Antibody mutations at the surface of a KTSC domain

The target is a KTSC domain-containing protein from Enterobacterales, possibly a single domain of a longer chain. Its sequence: MLFQDVTSSKIKTIGYYPSEKILEIVFIASGTYQYVGVSAKTHKAFLEAKSKGRFFDGVIKDKYLCRKIG

The binder is an antibody Fv, and the starting design reads: VH: EVQLVQSGRGLVRPGGSLRLSCAASGFTFSNYDMSWVRQGPGMGLEWVSTILGGINYTYYVDSVKGRFTISRDNSKDTLFLHMTSLRAEDTAVYYCAKHSWPYLPFSSFGSWGQGTLVTVSS VL: DIVMTQSPSTLSASVGDRVTITCRASQSISNYLAWYQQKPGKAPKLLMYKASNLHTGVPSRFSGSGSGTEFTLTISSLQTDDFATYYCQKLGTGQSTFGPGTKVEIK

Computed backbone of the complex, before any changes:
């Protein structure tokens, strides 16, 4: 279980559950969401992206089932 | 009071099918991840499958993949395990279990059903 | 995959004894471990979560400790209600999540 605060206008925190392949994103304005079926490779690429917001919009958003948890 | 009430006891031949059910009450069912855990005669506990709350996403132990399907009906607060291609080694008491916290698949099993015996006679 | 083991597999004890059960993980699992009690013919019952936190309603004679790869469950003064089988569990949905169990029986 890996959590990291990030610098972004949109995203506060990125977390990951490796065994469950769940990506957890705390957004600054819209709450917390869990995205399912996200590989460890995709999580690593997300953390290494220069713009977390652009990576989310291009790679994560609307590509994975998700649930709002907070 | 959290309650998990199981049904669906069965004796089935190898290769047969069976559906187990687990009726939940006393908590907001749709918010909780739910699991099946089994125990063979004289054996320890084995995690079988998990279904997430809020979305229909599932996990299985390798030995049951392609044969077992976990599902839930949130309008009836009921968890199911549909078992097909049953083998003698699937003989066990099957327990449904509620995860301790909502939206936390990485959590303990805080409440358990009474168990359903499934016997696969060979 | 992480393999969970327990020792001893069977333990004979008397009422009033201090009992210690050990659970080991093949790789570090931090404190993500739970303990369960099971009596014959009954469902398991959660005792401890995150290695050392007592579940609601569990008597204070139960305690848990450890982190990383080695964990213990201790019963400070064994009571008649405590004769049962005890399982540890690595939290998560991966394979081999439960230890094989430790049966505590009357001496």
């Amino acid at each position: 279980m890996l959590f990291q605060d990030v610098t972004s206008s949109k995203i506060k925190t990125i977390g990951y559950y490796p065994s469950e392949k769940i990506l957890e994103i705390v957004f600054i304005a819209s709450g917390t969401y869990q995205y399912v079926g996200v590989s460890a490779k995709t999580h690593k690429a997300f953390l290494e992206a220069k713009s977390k917001g652009r990576f989310f919009d291009g790679v994560i958003k609307d590509k994975y089932l998700c649930r709002k948890i907070g | 009071e959290v309650q998990l009430v199981q049904s669906g006891r069965g004796l089935v031949r190898p290769g047969g099918s069976l559906r187990l059910s687990c009726a939940a009450s006393g908590f907001t069912f749709s918010n909780y991840d739910m699991s099946w855990v089994r125990q063979g005669p004289g054996m320890g506990l084995e995690w079988v499958s998990t279904i997430l709350g809020g979305i229909n996403y599932t996990y299985y132990v390798d030995s049951v993949k392609g044969r077992f399907t976990i599902s839930r009906d949130n309008s009836k607060d009921t968890l199911f395990l549909h078992m097909t291609s049953l083998r003698a080694e699937d003989t066990a008491v099957y327990y449904c279990a509620k995860h301790s916290w909502p939206y936390l698949p990485f959590s303990s099993f805080g409440s358990w059903g009474q168990g359903t015996l499934v016997t696969v006679s060979s | 995959d992480i393999v969970m083991t327990q020792s001893p597999s069977t333990l004979s004890a008397s009422v009033g004894d201090r009992v210690t059960i050990t659970c080991r993980a093949s790789q570090s699992i931090s404190n993500y471990l739970a303990w369960y009690q099971q009596k014959p013919g009954k469902a398991p019952k959660l005792l401890m979560y995150k290695a050392s936190n007592l579940h609601t309603g569990v008597p204070s004679r139960f305690s848990g400790s450890g982190s990383g790869t080695e964990f213990t469950l201790t019963i400070s003064s064994l009571q008649t209600d405590d004769f049962a089988t005890y399982y540890c569990q690595k939290l998560g949905t991966g394979q081999s999540t439960f230890g094989p169990g430790t049966k505590v029986e009357i001496k």

Residues are numbered sequentially along each chain, not by an antibody numbering scheme. Binder residues are labelled heavy or light. All structures and binding effects here come from computation rather than experiment.

The starting design sits across several target strands and their adjoining loops. Target Arg67 forms a salt bridge with heavy Asp33 and a hydrogen bond with the backbone of heavy Gly53, while heavy Leu52, Ile55 and Tyr103 pack around it. Heavy Ile55 and Tyr57 cover target Val36. The loop carrying target Glu20 takes hydrogen bonds from heavy Tyr59 and the backbone of light Thr93. Heavy CDR-H3 also reaches target Tyr17, Ile22, Gln34 and Ile69, and light Tyr32 rests on target Met1.

Round 1. Heavy Tyr57→Trp + heavy Tyr59→Leu + light Thr93→Ser is predicted to destabilize the complex relative to the start. The tryptophan keeps target Val36, spreads onto Ile22 and Gly37, and hydrogen-bonds to the Glu20 backbone. Heavy Leu59 still touches target Glu20 but has no hydroxyl to make the tyrosine's hydrogen bond, while light Ser93 preserves its backbone bond. The added packing may not repay the loss of heavy Tyr59, though the three effects cannot be separated.

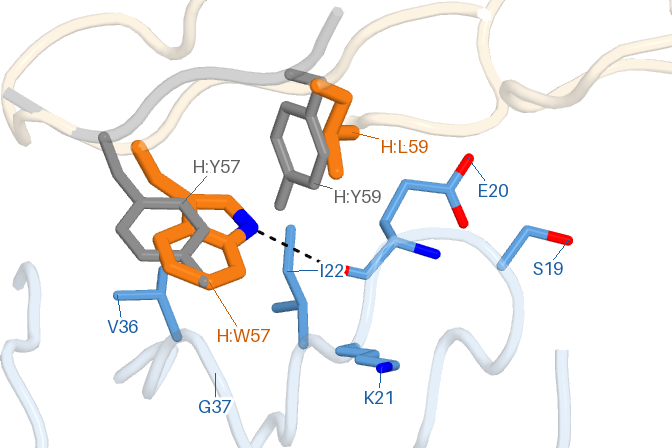
Heavy Tyr57→Trp + Tyr59→Leu near target Glu20, Ile22, Val36 and Gly37, with old side chains gray, new ones orange and target residues blue. The close-ups each come from a single predicted structure, whose polar contacts are dashed; the text goes by what most predictions agree on, which may be fewer bonds.

Round 2. Heavy Tyr57→Ile + heavy Leu104→Thr is expected to reduce affinity sharply. Heavy Tyr57 lies against target Val36, whereas heavy Leu104 only grazes target Tyr17 and Arg67. The variant has no reliable placement on the target, so its contacts cannot be read. Both replacements are smaller and branch close to the backbone, and either could be responsible.

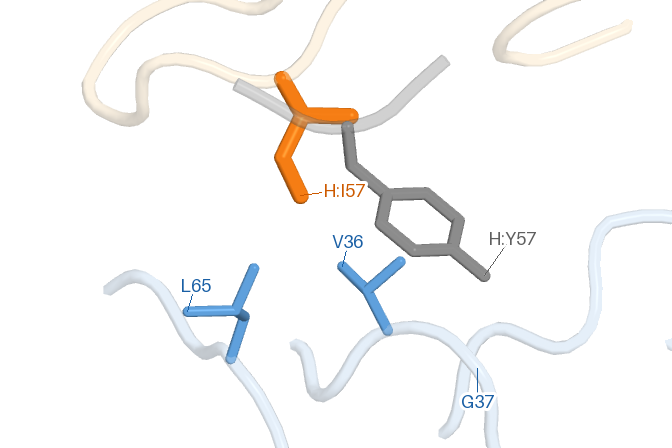
Heavy Tyr57→Ile beside target Val36, Gly37 and Leu65.

Round 3. Heavy Leu52→Asn is predicted to be severely damaging. The leucine packs against target Arg67, and with asparagine the binding mode becomes uncertain. Arginine carries its charge at the end of a hydrocarbon stalk, which a nonpolar neighbor probably supports better than an amide of similar size.

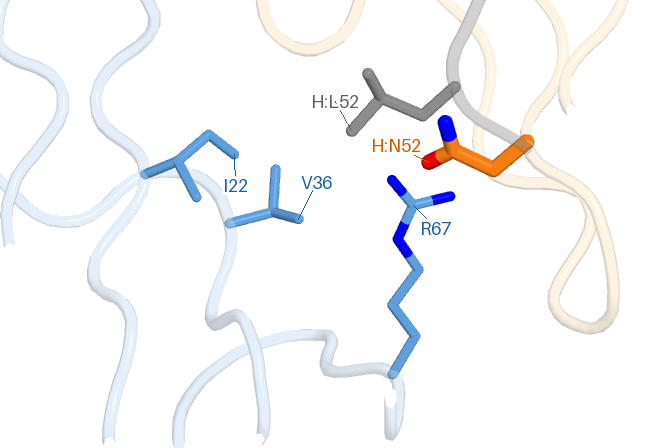
Heavy Leu52→Asn with target Ile22, Val36 and Arg67.

Round 4. With heavy Ile55→Glu, predicted affinity falls steeply, and no dependable pose emerges. Glutamate might look like a natural partner for target Arg67, but the isoleucine also covers target Val36 and Cys66. Burying a carboxylate on that largely nonpolar patch would likely cost more than any attraction returns.

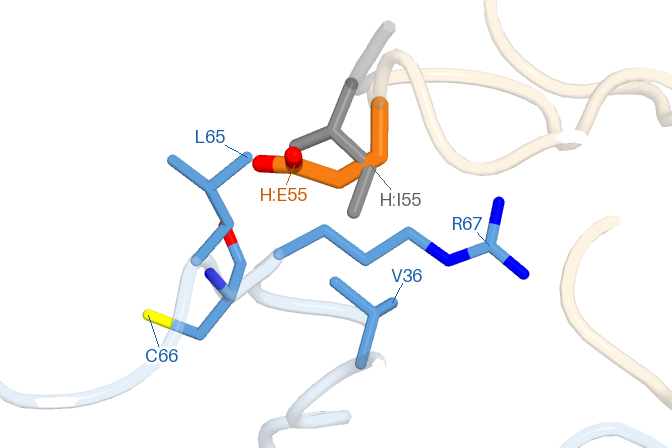
Heavy Ile55→Glu, overlaid on the earlier pose, near target Val36, Cys66 and Arg67.

Round 5. Heavy Leu52→Phe is predicted to destabilize the complex, though less than asparagine does. The ring keeps target Arg67 and reaches Ile22, but heavy Ile55 loses target Val36 and heavy Tyr103 loses its backbone bond to target Gln34. The extra bulk seems to disturb its neighbors, suggesting that size matters here as well as hydrophobicity.

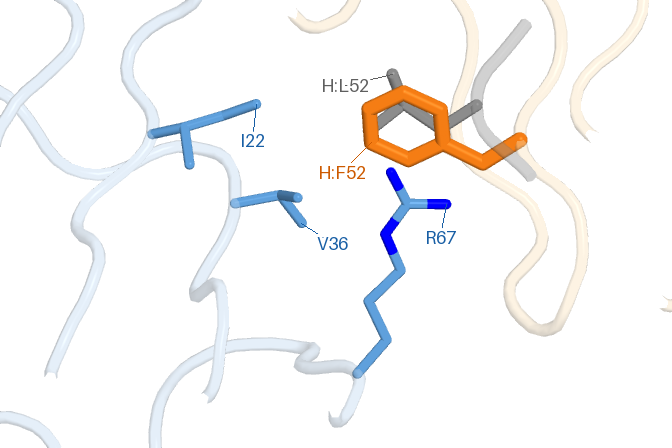
Heavy Leu52→Phe among target Ile22, Val36 and Arg67.

Round 6. Heavy Leu52→Ile + heavy Tyr57→Phe is expected to reduce affinity greatly. The original residues meet target Arg67 and Val36 respectively, and the variant cannot be positioned with confidence. One mutation merely moves a branch and the other removes a hydroxyl. The contacts do not reveal why so conservative a pair costs so much.

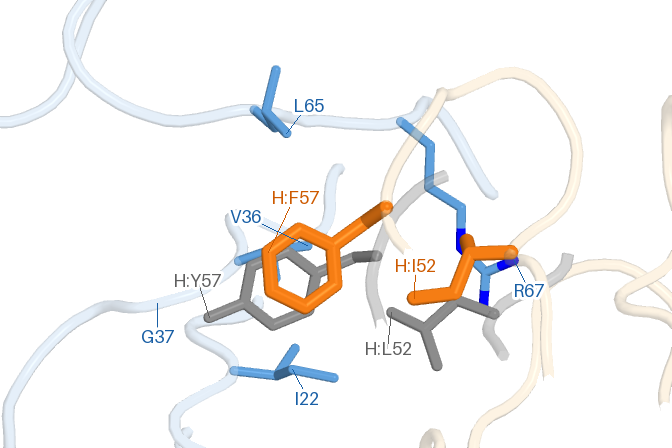
Heavy Leu52→Ile + Tyr57→Phe facing target Ile22, Val36 and Arg67.

Round 7. Heavy Tyr57→Leu is predicted to be highly damaging. The tyrosine's contact with target Val36 gives way to an unresolved interface. This mutation stands alone, so hydrophobicity by itself appears insufficient here. A long, flat side chain with a polar group may suit the site better, which also fits the earlier variants at this position.

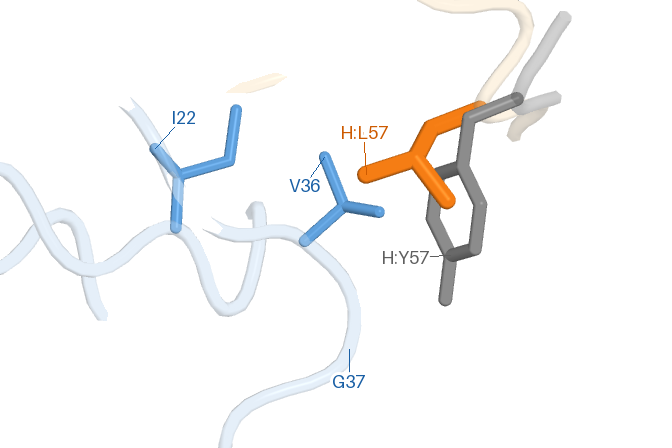
Heavy Tyr57→Leu, superposed on the earlier pose, near target Ile22, Val36 and Gly37.

Round 8. Heavy Asp33→Gly + heavy Ile55→Phe is predicted to destabilize the complex strongly, leaving its arrangement in doubt. Glycine cannot form the salt bridge to target Arg67, and phenylalanine brings a rigid ring to the space isoleucine fills over target Val36 and Cys66. Lost charge pairing and crowding are both plausible causes.

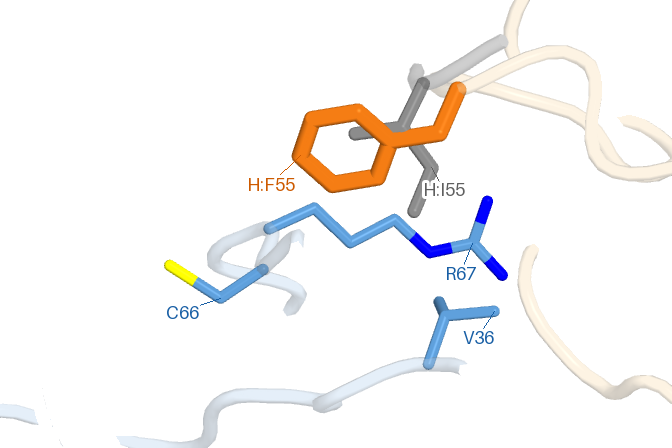
Heavy Ile55→Phe against target Val36, Cys66 and Arg67.

Round 9. For heavy Asp33→Val + heavy Pro105→Leu + light Tyr32→Phe, the expectation is a large drop in affinity. The mutations remove the charge facing target Arg67, replace the proline on target Glu20 and Ile22, and trim the ring on target Met1. No trustworthy pose results. The missing salt bridge is a shared suspect with round 8, but neither round isolates it.

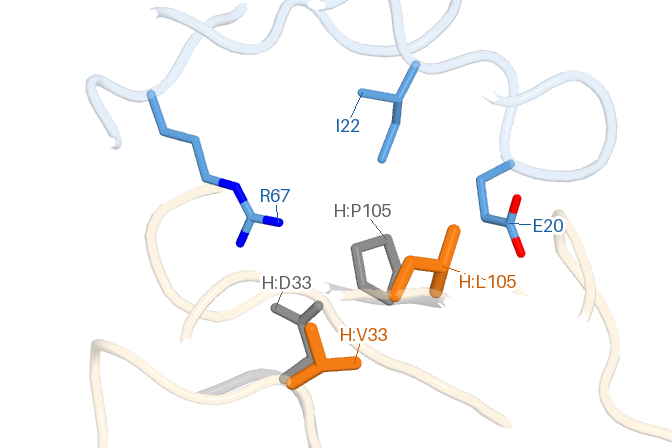
Heavy Pro105→Leu + Asp33→Val, placed on the earlier pose, with target Glu20, Ile22 and Arg67.

Round 10. Heavy Gly53→Gln is predicted to do major damage, and the model no longer settles on a binding mode. The glycine bonds to target Arg67 through its backbone. Glutamine has the same backbone groups, so the likely problem is a side chain that crowds this close approach or disfavors the loop's conformation.

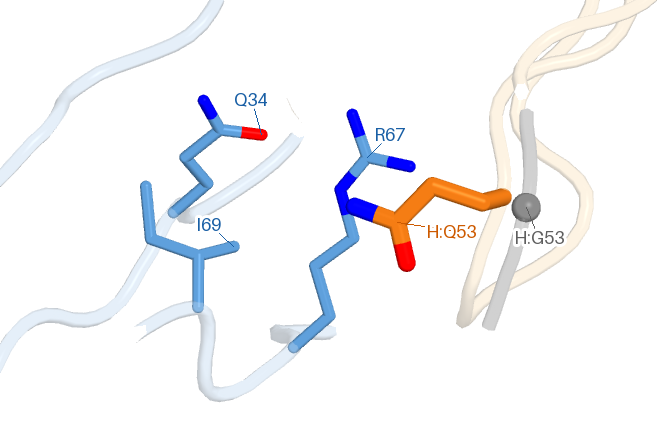
Heavy Gly53→Gln, overlaid on the earlier pose, near target Gln34, Arg67 and Ile69.

Round 11. Heavy Pro102→Gly + light Thr93→Val is predicted to stabilize the complex, and it replaces the start as the best design so far. Light Val93 keeps the backbone bond to target Glu20 and adds packing there. Heavy position 102 makes no lasting target contact before or after, yet its loop shifts. Heavy Leu104 now packs on target Glu20 and Ile22 and takes over the backbone bond to target Gln34 from heavy Tyr103. Glycine's flexibility may let CDR-H3 settle, although either mutation could supply the gain.

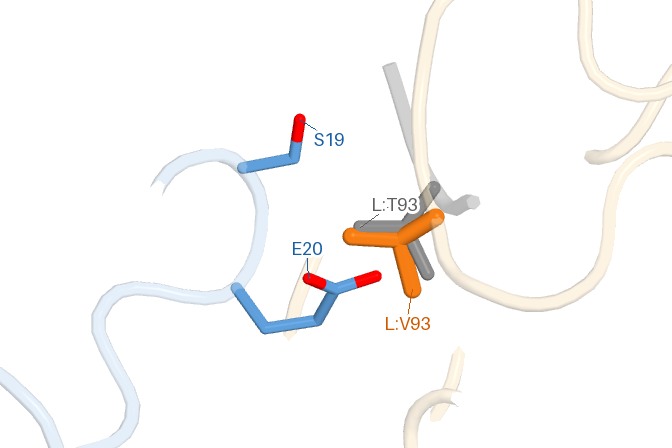
Light Thr93→Val beside target Ser19 and Glu20.

Round 12. Heavy Asp33→Ser + heavy Asn56→Asp + heavy Tyr59→Glu is expected to reduce affinity drastically against the best design so far, and its pose is uncertain. Serine gives up the salt bridge to target Arg67, and heavy position 56, which only brushes target Leu65, gains a charge. Heavy Glu59 replaces a hydrogen-bond donor with a negative charge beside target Glu20, where repulsion may add to the loss.

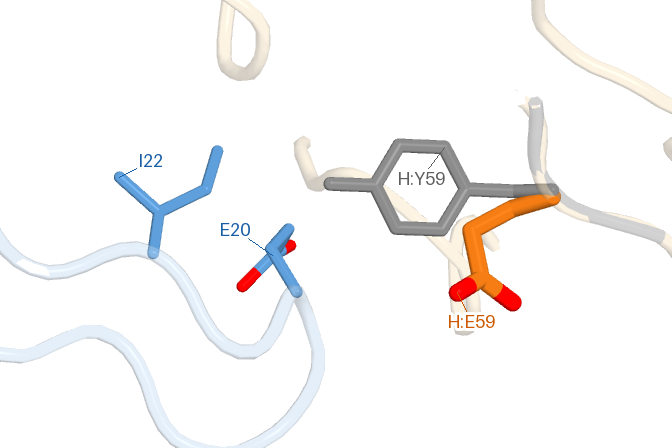
Heavy Tyr59→Glu, superposed on the earlier pose, beside target Glu20 and Ile22.

Round 13. Heavy Leu104→Phe is expected to enhance affinity and is carried forward with the round 11 mutations. Like leucine, it packs on target Glu20 and Ile22 and bonds through its backbone to Gln34, but the broader ring probably covers this surface better. Heavy Pro105, heavy Phe106 and light Val93 pick up target Glu20, Met1 and Ser19 respectively. In exchange, heavy Ile55, Tyr57 and Tyr103 let go of target Cys66, Gly37 and Arg67, as though the antibody leans toward the Glu20 loop.

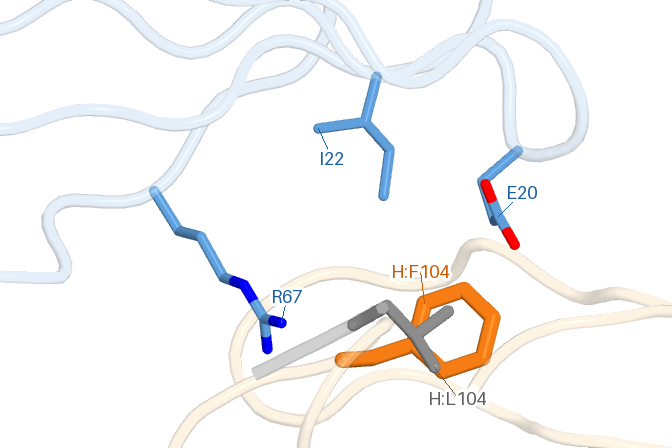
Heavy Leu104→Phe with target Glu20, Ile22 and Arg67.

Round 14. Heavy Pro105→His + light Val93→Thr is predicted to be very damaging. Histidine stays on target Tyr17 and hydrogen-bonds to it and to Gln34, but it drops proline's packing on target Glu20, and heavy Phe104 loses its backbone bond to target Gln34. Light Thr93 holds target Glu20 but not Ser19. The new hydrogen bonds may come at the expense of a loop shape that proline maintains, though the histidine is not tested alone.

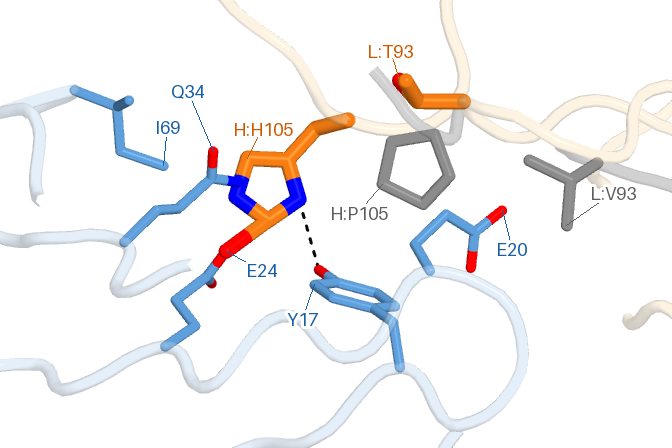
Heavy Pro105→His + light Val93→Thr, with the old binder laid onto the new pose, near target Tyr17, Glu20 and Gln34.

Round 15. Heavy Leu52→Tyr + light Tyr32→Thr is predicted to destabilize the complex severely, with no credible placement remaining. Tyrosine brings bulk beside target Arg67, as phenylalanine did in round 5, while threonine removes the ring that rests on target Met1. Overfilling one spot and underfilling the other could both contribute.

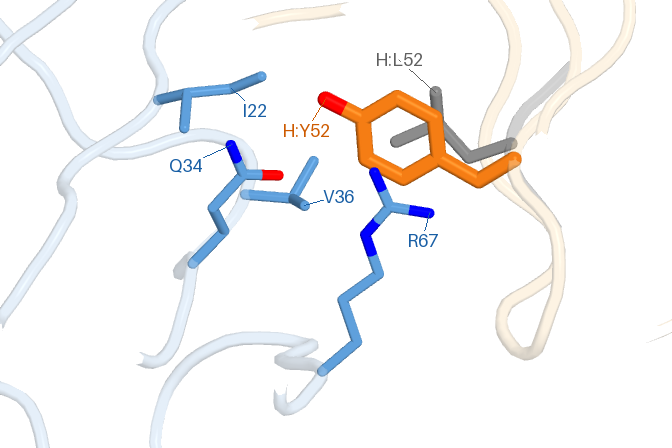
Heavy Leu52→Tyr near target Ile22, Gln34, Val36 and Arg67.

Round 16. Heavy His99→Gly + heavy Phe106→Gly + light Val93→Thr is predicted to be advantageous and becomes the best design so far. Heavy position 99 has no persistent target contact in either form. Heavy Gly106 surrenders the packing on target Met1 and Tyr17, but light Tyr32 now packs against and hydrogen-bonds to target Tyr17, and heavy Ile55 regains target Cys66. Removing the phenyl ring may make room for the light chain, though no mutation is isolated. Light Thr93 keeps target Glu20 as it does in round 14, which points to the histidine as that round's likelier problem.

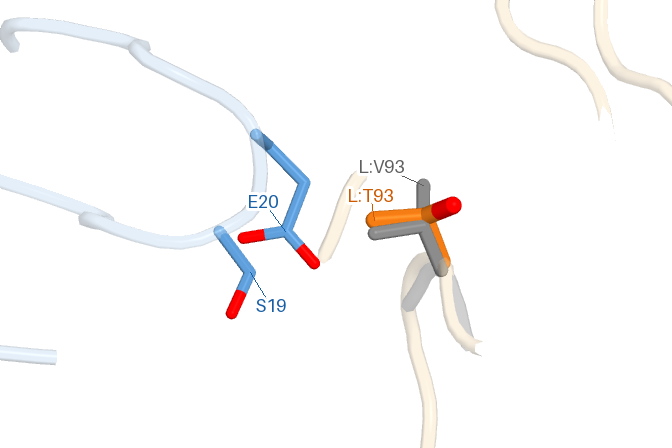
Light Val93→Thr next to target Ser19 and Glu20.

The round 16 design is the best overall, with a confidently modelled interface and much stronger predicted binding than the start. It carries heavy His99→Gly + Pro102→Gly + Leu104→Phe + Phe106→Gly, and light position 93 is threonine again. Its sequence: VH: EVQLVQSGRGLVRPGGSLRLSCAASGFTFSNYDMSWVRQGPGMGLEWVSTILGGINYTYYVDSVKGRFTISRDNSKDTLFLHMTSLRAEDTAVYYCAKGSWGYFPGSSFGSWGQGTLVTVSS VL: DIVMTQSPSTLSASVGDRVTITCRASQSISNYLAWYQQKPGKAPKLLMYKASNLHTGVPSRFSGSGSGTEFTLTISSLQTDDFATYYCQKLGTGQSTFGPGTKVEIK

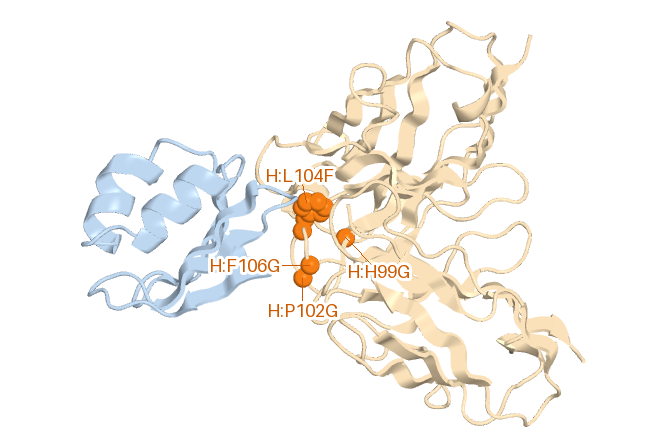
The whole final complex, with the target pale blue, the binder pale orange and side chains that differ from the start as orange spheres.

Around target Arg67 and Val36, the predictions favor the original fit: a mid-sized nonpolar heavy Leu52, no side chain at heavy 53, an aliphatic heavy Ile55 and a tyrosine at heavy 57. They also support an acidic heavy Asp33, although it is only ever changed alongside other residues. Around target Glu20, Ile22 and Gln34, they favor an aromatic heavy Phe104, a rigid heavy Pro105, the hydroxyl of heavy Tyr59 and a backbone bond from light 93, where threonine or valine can serve. Glycines at heavy 99, 102 and 106 accompany predicted gains, perhaps by letting CDR-H3 adjust and light Tyr32 reach target Tyr17. They argue against polarity or extra bulk at heavy 52, charge at heavy 55, a shorter aliphatic residue at heavy 57 and, less certainly, a negative charge at heavy 59 facing target Glu20.